# Fitting an antibody Fv to a Rhizobium GntR family regulator

A helical tyrosine, approached by both antibody chains at once, was the landmark of this site on a DNA-binding GntR family transcriptional regulator from Rhizobium. All structures and binding outcomes here were computed predictions, and none was measured.

Target sequence: MRTHLEVVHALSDLLRRLRLRPPSQIRFRTIANTPTTVKFSRHELLNALYALEYEGVIALHNDHSFSVLKPSSAI

Starting Fv: VH: QVQLQQPGADLVRPGVSVKLSCKASGYDFTSFNMNWVKQRPGQGLEWIGMIDPGTGTTRLSQKFKDKATLTVDKSSSTAYMQLSSPTSEDSAVYYCARSPSRLQTFQYWGQGTLVTVSA VL: DIVLTQSPASLTVSLGQRATISCRASKSVEFWEGNLLEWYQQKPGQPPKLLIYRASFLASGIPARFSGSGSRTDFTLTINPVEADDVATYYCQQSKEFPATFGGGTKLEIK

This is the structural model for those sequences.
């Protein structure tokens, strides 16, 4: 079974590689459809996003997009 | 490690405004909201309001709109809450608590300041 | 404002038993595919301690004998098995809408 921490690390690595400047917005589907994330279930990815929100890395929005709140060097 | 430091107690005369402090350390002060929560002795928890330290933007519950003023000093990573015209109803423990910018989940709390309004 | 109603107000259980605490919200707390409901433990003289966020996720350092469940308006905190260290008051809190609001609390005692 894949650990929650593995999914969080993979998602963090992806966000870092995107080199976004805060407060850049990304749609959830964009993140869900990359080669590094396509292997994770929707549930696993959402739980990882919730963990990142809890840690202050991202902010979730009503339109199923989110903002990256930390520069890539801090992720 | 994240820490929120509050003075343990403050004795206040009625009508004399008091300014409570919450000094943050161990994280980027402007990346999280600072919240204030009231708890009267033996009673539950009541959210007062929050401040975004990066912008200075505040949001207060309606009940505290004319009672509390929230400010920050970014240079000292310190949040403040001023209580105007205190009465015995304001005697309580006041906590500061950190939340993510759009999520009011409070993982880190100060130890609370017991405010006693002598009456 | 979203009103949270906790039950029971107090609860006495034996060591090793299951404790179940209920929280009902006056309005759905769904956001994205989860529920913005938190659970806290508070011991006398201490600040609240986050146990559960988004209804069912354990906060950092919280043992797995704490669990949360429920959706939309009806939520449950379960402590199984109850240990001596669990004597405290437990609060639910919603983070869906401003102002954040808390339930009235449930005091857990061990007989």
């Amino acid at each position: 079974m894949r650990t929650h921490l593995e999914v969080v690390h993979a998602l963090s690595d992806l966000l870092r590689r995107l080199r976004l400047r805060p407060p850049s917005q990304i749609r959830f589907r964009t993140i869900a459809n990359t080669p590094t994330t396509v292997k994770f279930s929707r549930h696993e990815l959402l739980n990882a996003l919730y963990a990142l929100e809890y840690e202050g890395v991202i902010a979730l929005h009503n339109d199923h997009s989110f903002s990256v709140l930390k520069p890539s060097s801090a992720i | 490690q994240v820490q929120l430091q509050q003075p343990g107690a403050d004795l206040v005369r009625p009508g004399v405004s008091v300014k409570l402090s919450c000094k943050a350390s161990g994280y980027d002060f402007t990346s999280f909201n600072m919240n204030w929560v009231k708890q009267r002795p033996g009673q539950g928890l009541e959210w007062i309001g929050m401040i975004d330290p990066g912008t200075g933007t505040t949001r207060l519950s309606q009940k505290f709109k004319d009672k509390a003023t929230l400010t920050v000093d970014k240079s000292s990573s310190t949040a403040y809450m001023q209580l105007s015209s205190p009465t015995s109803e304001d005697s309580a423990v006041y906590y500061c608590a950190r939340s993510p910018s759009r999520l009011q989940t409070f993982q880190y709390w100060g130890q609370g300041t017991l405010v006693t309004v002598s009456a | 404002d979203i009103v949270l109603t906790q039950s029971p107000a107090s609860l006495t259980v034996s060591l090793g038993q299951r404790a179940t605490i209920s929280c009902r919200a006056s309005k759905s707390v769904e956001f994205w595919e989860g529920n913005l409901l938190e659970w806290y433990q508070q011991k006398p003289g201490q600040p609240p301690k986050l146990l559960i966020y988004r209804a069912s996720f354990l906060a950092s350092g919280i043992p797995a004998r704490f669990s949360g469940s429920g959706s939309r308006t009806d939520f449950t905190l379960t402590i199984n098995p109850v240990e001596a260290d669990d004597v405290a008051t437990y609060y639910c809190q919603q983070s869906k809408e401003f102002p954040a609001t808390f339930g009235g609390g449930t005091k857990l005692e061990i007989k």

Numbering runs sequentially along each chain. Binder residues carry VH or VL, and all others belong to the target.

Initially, CDR-H3 and the VL framework surrounded that tyrosine, Tyr54, while CDR-L2 met Asn47, Tyr50 and Glu53. CDR-L1 reached from Arg42 and Leu46 across to the strands bearing Leu60 and His64. Each design was built on, and compared with, the best so far, the incumbent.

## Lysine in place of VH Gln107

Predicted affinity with lysine at this CDR-H3 position turned out higher, and the replacement was kept. Glutamine had hydrogen-bonded to Tyr54, whereas lysine only lay against it. Elsewhere, VH Arg102 gained a hydrogen bond to His61 and VL Trp32 took over a backbone hydrogen bond to Tyr50 from VL Glu33, while some VH packing on Tyr54 and Glu55 lapsed. The benefit may have come from this wider resettling.

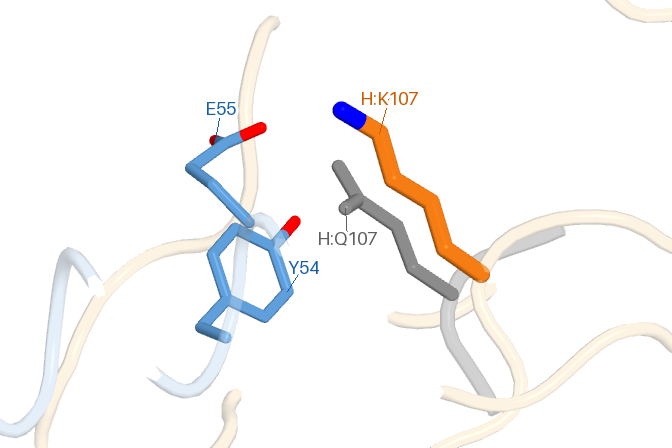
Lysine in place of VH Gln107 near Tyr54 and Glu55, with the old side chain gray, the new one orange and target residues blue. In every panel, a dashed line is a polar contact in that particular model; a bond that most other predictions lack is treated as absent in the text.

## Leucine in place of VH Arg102, with glutamate, histidine and lysine in place of VL Phe31, Trp32 and Tyr53

This variant's predicted affinity decreased sharply, and it could not be placed reliably on the target. In CDR-L1, VL Trp32 had nestled among Phe28, Leu46, Leu49 and Leu60, with VL Phe31 against Leu60 and Asn62. Framework VL Tyr53 had touched Tyr54, and VH Arg102 had met Ala59 and His61. Polar side chains probably suited the hydrophobic patch poorly, although no single replacement could be blamed.

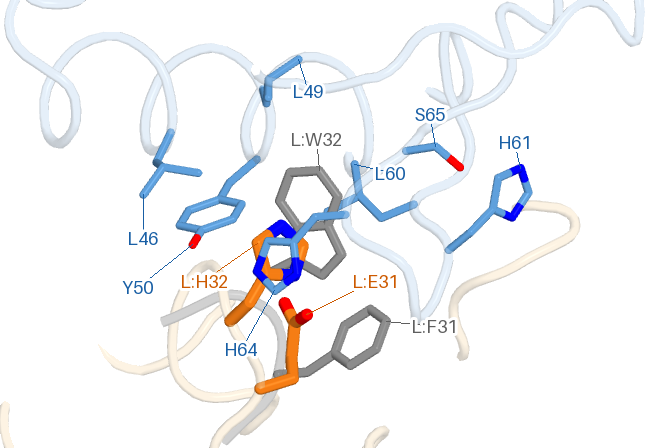
Histidine and glutamate in place of VL Trp32 and Phe31, overlaid on the earlier pose with Leu46, Leu49, Tyr50, Leu60, His61, His64 and Ser65.

## Leucine in place of VH Gln104

Leucine at this CDR-H3 position gave a binder predicted to be about as tight as the incumbent, which stayed. Neither side chain engaged the target consistently, which fitted the lack of effect.

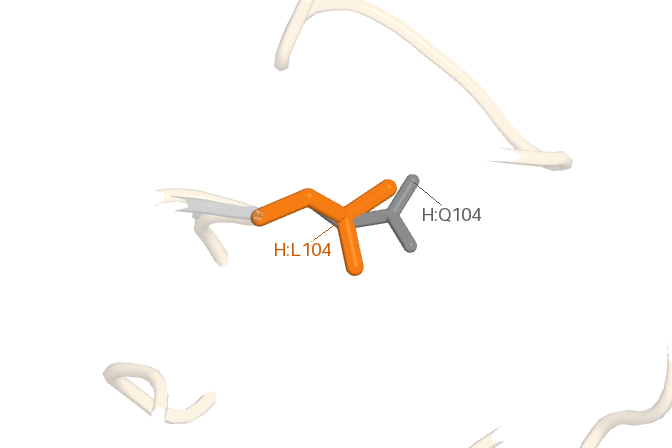
Leucine in place of VH Gln104, with no target residue near enough to draw.

## Isoleucine in place of VL Arg54

Computed affinity with isoleucine here in CDR-L2 turned out far lower, with no dependable binding orientation. Arginine had rested on Tyr50 and formed a salt bridge with Glu53. A short, branched hydrocarbon presumably lacked both the reach and the charge for that job.

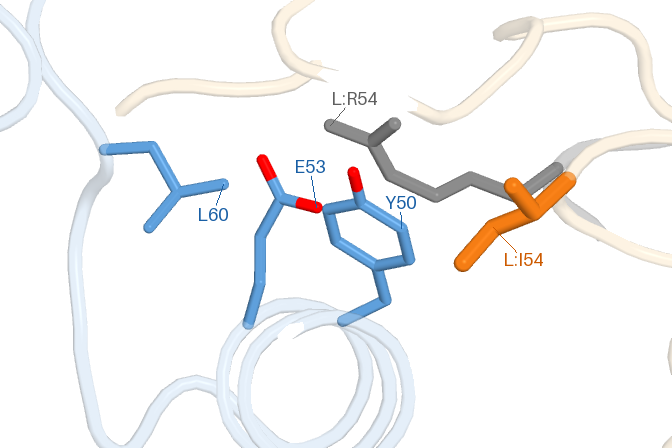
Isoleucine in place of VL Arg54, overlaid on the earlier pose with Tyr50, Glu53 and Leu60.

## Phenylalanine in place of VH Arg102

The phenylalanine variant's modelled affinity fell steeply, and its docking became uncertain. This CDR-H3 arginine had lain against Ala59 and hydrogen-bonded to His61. The starting Fv had docked without that bond, so the trouble may have been a rigid, nonpolar ring where a flexible, charged chain had fitted.

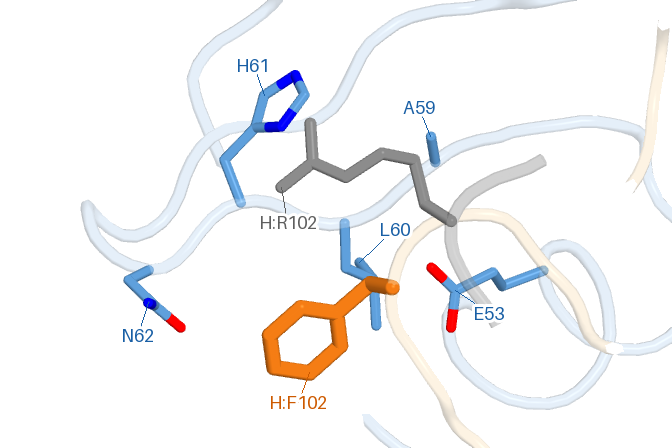
Phenylalanine in place of VH Arg102, near Glu53, Ala59, Leu60, His61 and Asn62.

## Lysine in place of VH Leu103

Lysine at the next CDR-H3 position gave a binder predicted to be much looser than the incumbent, without a credible complex. Leucine had leaned on Glu53, so a salt bridge might have seemed within reach. Perhaps the position could not accommodate a long, charged side chain in a useful geometry.

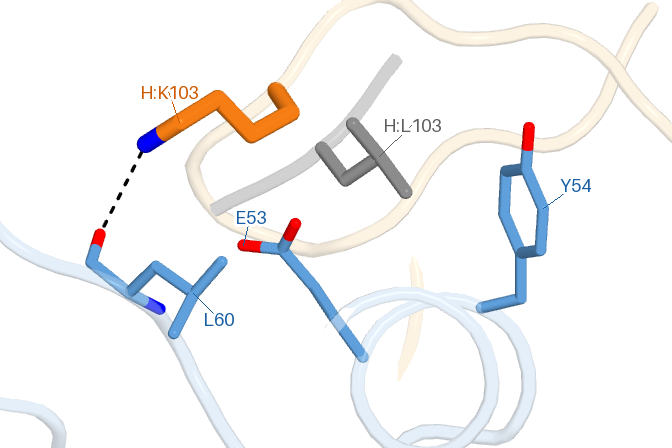
Lysine in place of VH Leu103, near Glu53, Tyr54 and Leu60.

## Proline in place of VL Phe31

Expected affinity with proline in CDR-L1 proved far lower, and the Fv found no convincing placement. The phenyl ring had covered Leu60 and Asn62. Proline removed that surface and restricted the backbone, possibly disturbing neighbouring VL Trp32 too.

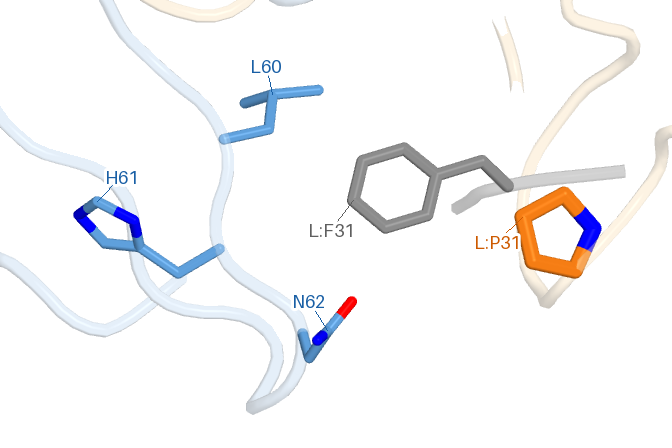
Proline in place of VL Phe31, overlaid on the earlier pose with Leu60, His61 and Asn62.

## Glycine in place of VL Ser95

The glycine variant's predicted affinity increased, making it the incumbent. Neither residue at this CDR-L3 position held onto the target. Across the interface, however, VH Pro100 picked up Glu53 and Tyr54 and VH Phe32 regained Glu55, while VH Arg102 released Ala59 and His61 and VH Lys107 stopped packing against Tyr54. Glycine may have let CDR-H3 settle differently, but the contacts did not establish why that helped.

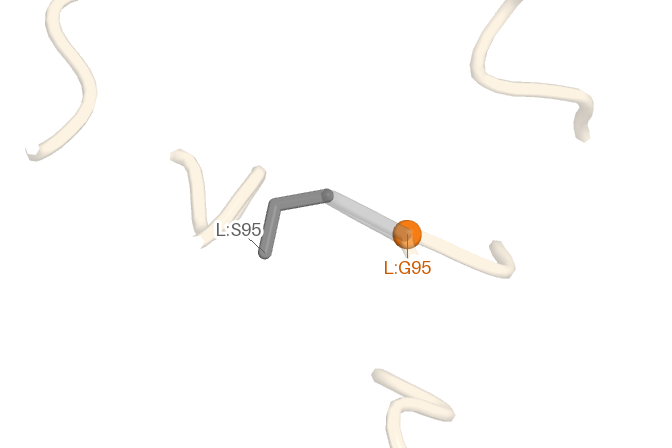
Glycine in place of VL Ser95, with no target residue near enough to draw.

## Isoleucine in place of VH Thr105

Isoleucine here in CDR-H3 produced a binder computed to be looser than the incumbent. It touched Tyr54 as threonine had, but Tyr54 lost its packing with VH Leu103 and VL Tyr53 and its hydrogen bond with VL Arg54. The extra bulk seemed to unsettle the tyrosine's other partners in this background.

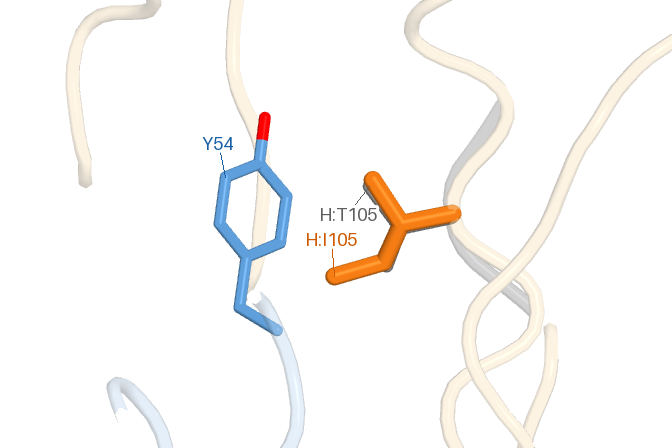
Isoleucine in place of VH Thr105, beside Tyr54.

## Alanine, leucine and isoleucine in place of VH Leu103, Gln104 and Thr105, with lysine in place of VL Leu36

Predicted affinity following these replacements turned out higher, and all four were carried forward. In CDR-L1, VL Leu36 had only grazed Tyr50, whereas lysine formed a salt bridge with Glu53. VH Ala103 still touched Glu53 but gave up leucine's backbone hydrogen bond to it, along with packing on Tyr50 and Tyr54. VH Leu104 made no lasting contact, and VH Ile105 stayed against Tyr54. Nearby, VH Pro100 shifted to Gly56 and VH Arg102 returned to Ala59 and His61.

The new salt bridge was an attractive explanation, and the smaller alanine may have made room for an isoleucine that had been unfavourable alone. Neither idea was tested in isolation.

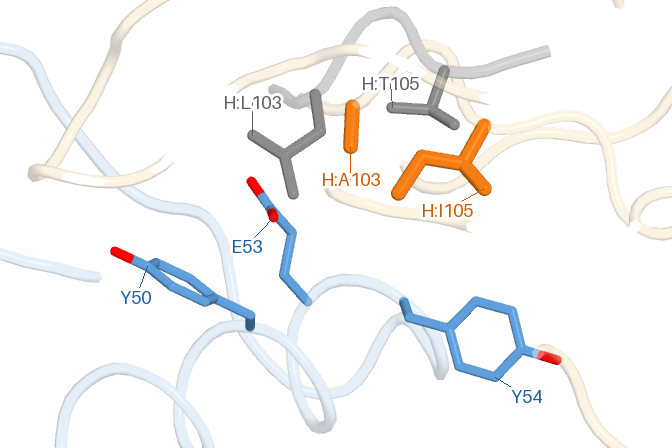
Alanine and isoleucine in place of VH Leu103 and Thr105, near Tyr50, Glu53 and Tyr54.

## Methionine in place of VL Glu33

The methionine variant's modelled affinity decreased. This CDR-L1 position kept its contact with Leu46 but lost the salt bridge to Arg42, suggesting that the charge supplied something packing alone could not.

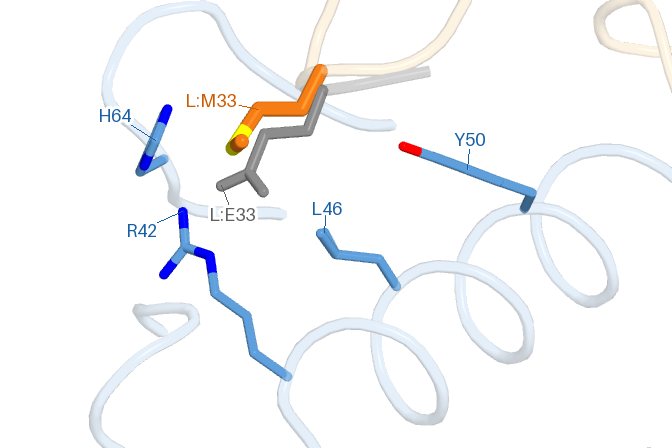
Methionine in place of VL Glu33, near Arg42, Leu46, Tyr50 and His64.

## Threonine and leucine in place of VH Ser101 and Ala103, with methionine and leucine in place of VL Glu33 and Phe57

Together these gave a binder predicted to be far looser than the incumbent. VL Met33 touched Leu46 and His64 but again forfeited the Arg42 salt bridge. In CDR-H3, VH Thr101 lost serine's faint contact with Leu69, while VH Leu103 retained Glu53. In CDR-L2, VL Leu57 still met Asn47 and Tyr50. VH packing on Gly56 and His61 also disappeared, so the missing charge was probably only part of the cost.

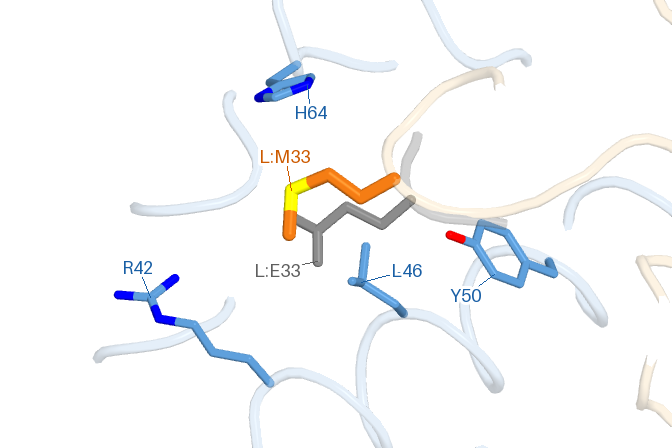
Methionine in place of VL Glu33 within the combined design, near Arg42, Leu46, Tyr50 and His64.

## Valine and tyrosine in place of VH Ile105 and Lys107, with valine and leucine in place of VL Tyr53 and Phe57

Computed affinity after these replacements was far lower, leaving no trustworthy pose. VH Ile105, VH Lys107 and VL Tyr53 had all bordered Tyr54, the lysine by now hydrogen-bonding to it, and both VL rings had lain against Tyr50. Reshaping so much of the surface around the target's tyrosines plausibly spoiled the fit, though individual effects could not be separated.

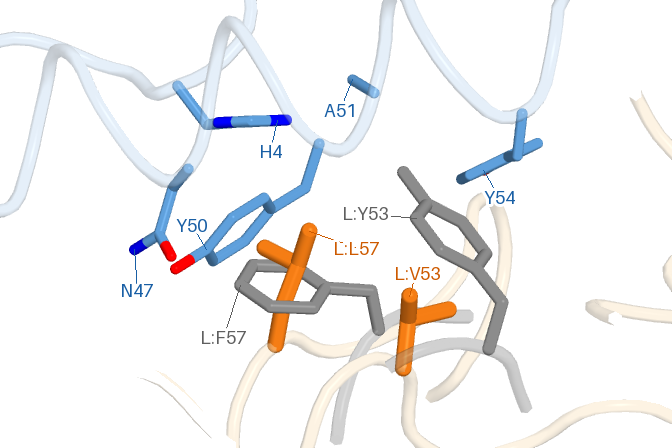
Leucine and valine in place of VL Phe57 and Tyr53, near His4, Asn47, Tyr50, Ala51 and Tyr54.

## Aspartate in place of VL Asn35

The aspartate variant's predicted affinity was roughly maintained, and the incumbent stood. Neither residue at this CDR-L1 position had a persistent target partner, so the added charge apparently mattered little.

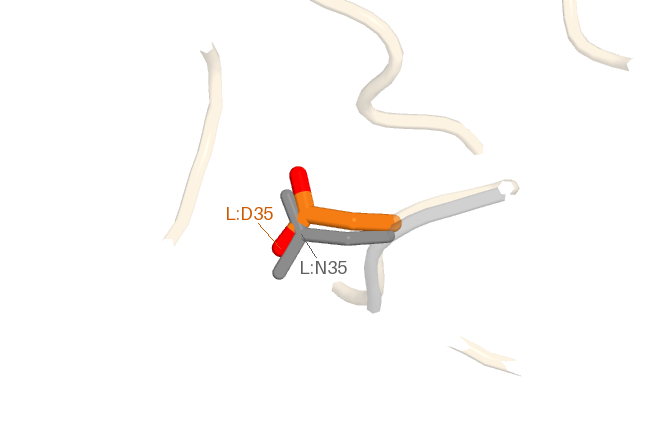
Aspartate in place of VL Asn35, with no target residue near enough to draw.

## Tyrosine in place of VH Phe32, with tryptophan, leucine and aspartate in place of VL Tyr53, Arg54 and Phe57

This combination yielded a binder expected to be much looser than the incumbent, with its position on the target unresolved. VH Phe32 in CDR-H1 had touched Gly56, and the VL residues had lined the helix around Tyr50. Losing the salt bridge from VL Arg54 to Glu53 was a likely contributor, given the earlier isoleucine result there, but the other replacements may have added to the damage.

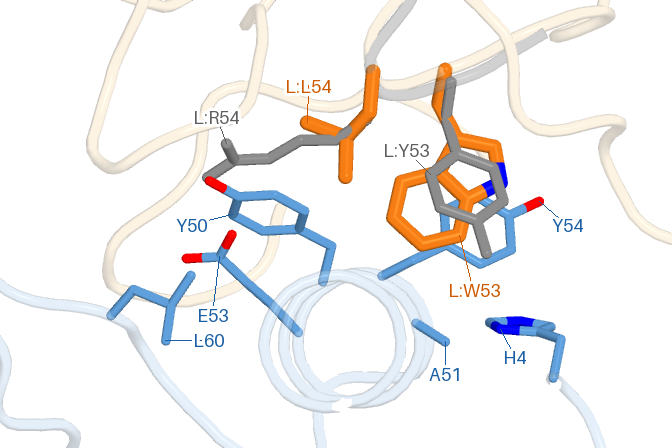
Tryptophan and leucine in place of VL Tyr53 and Arg54, near His4, Tyr50, Ala51, Glu53, Tyr54 and Leu60.

## The final design and what the target favoured

The best design carried VH Ala103, Leu104, Ile105 and Lys107, together with VL Lys36 and Gly95. It was predicted to bind far better than the starting Fv, with moderate confidence in the modelled interface.

Final Fv: VH: QVQLQQPGADLVRPGVSVKLSCKASGYDFTSFNMNWVKQRPGQGLEWIGMIDPGTGTTRLSQKFKDKATLTVDKSSSTAYMQLSSPTSEDSAVYYCARSPSRALIFKYWGQGTLVTVSA VL: DIVLTQSPASLTVSLGQRATISCRASKSVEFWEGNKLEWYQQKPGQPPKLLIYRASFLASGIPARFSGSGSRTDFTLTINPVEADDVATYYCQQGKEFPATFGGGTKLEIK

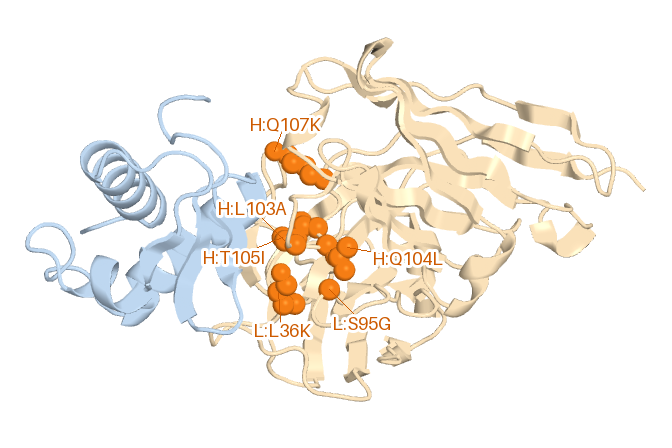
The whole final complex, with the target pale blue, the binder pale orange and side chains that differ from the start as orange spheres.

The predictions favoured aromatic side chains in CDR-L1, with VL Trp32 on the hydrophobic patch and VL Phe31 over Leu60. They also favoured matched charges, with VL Glu33 facing Arg42 and VL Arg54 facing Glu53, probably helped by VL Lys36. Around Tyr50 and Tyr54, the preferred arrangement combined the rings of VL Tyr53 and Phe57 with VH Ile105 and Lys107. The case for those rings and for VL Trp32 rested on contacts and combined replacements.

In CDR-H3, the predictions preferred VH Arg102 followed by an uncharged aliphatic residue, and away from the target they favoured VL Gly95. They argued against removing the salt bridges, stripping out aromatic surface, or putting proline at VL position 31, phenylalanine at VH position 102 or lysine at VH position 103. Extra bulk at VH position 105 was accepted only alongside other changes.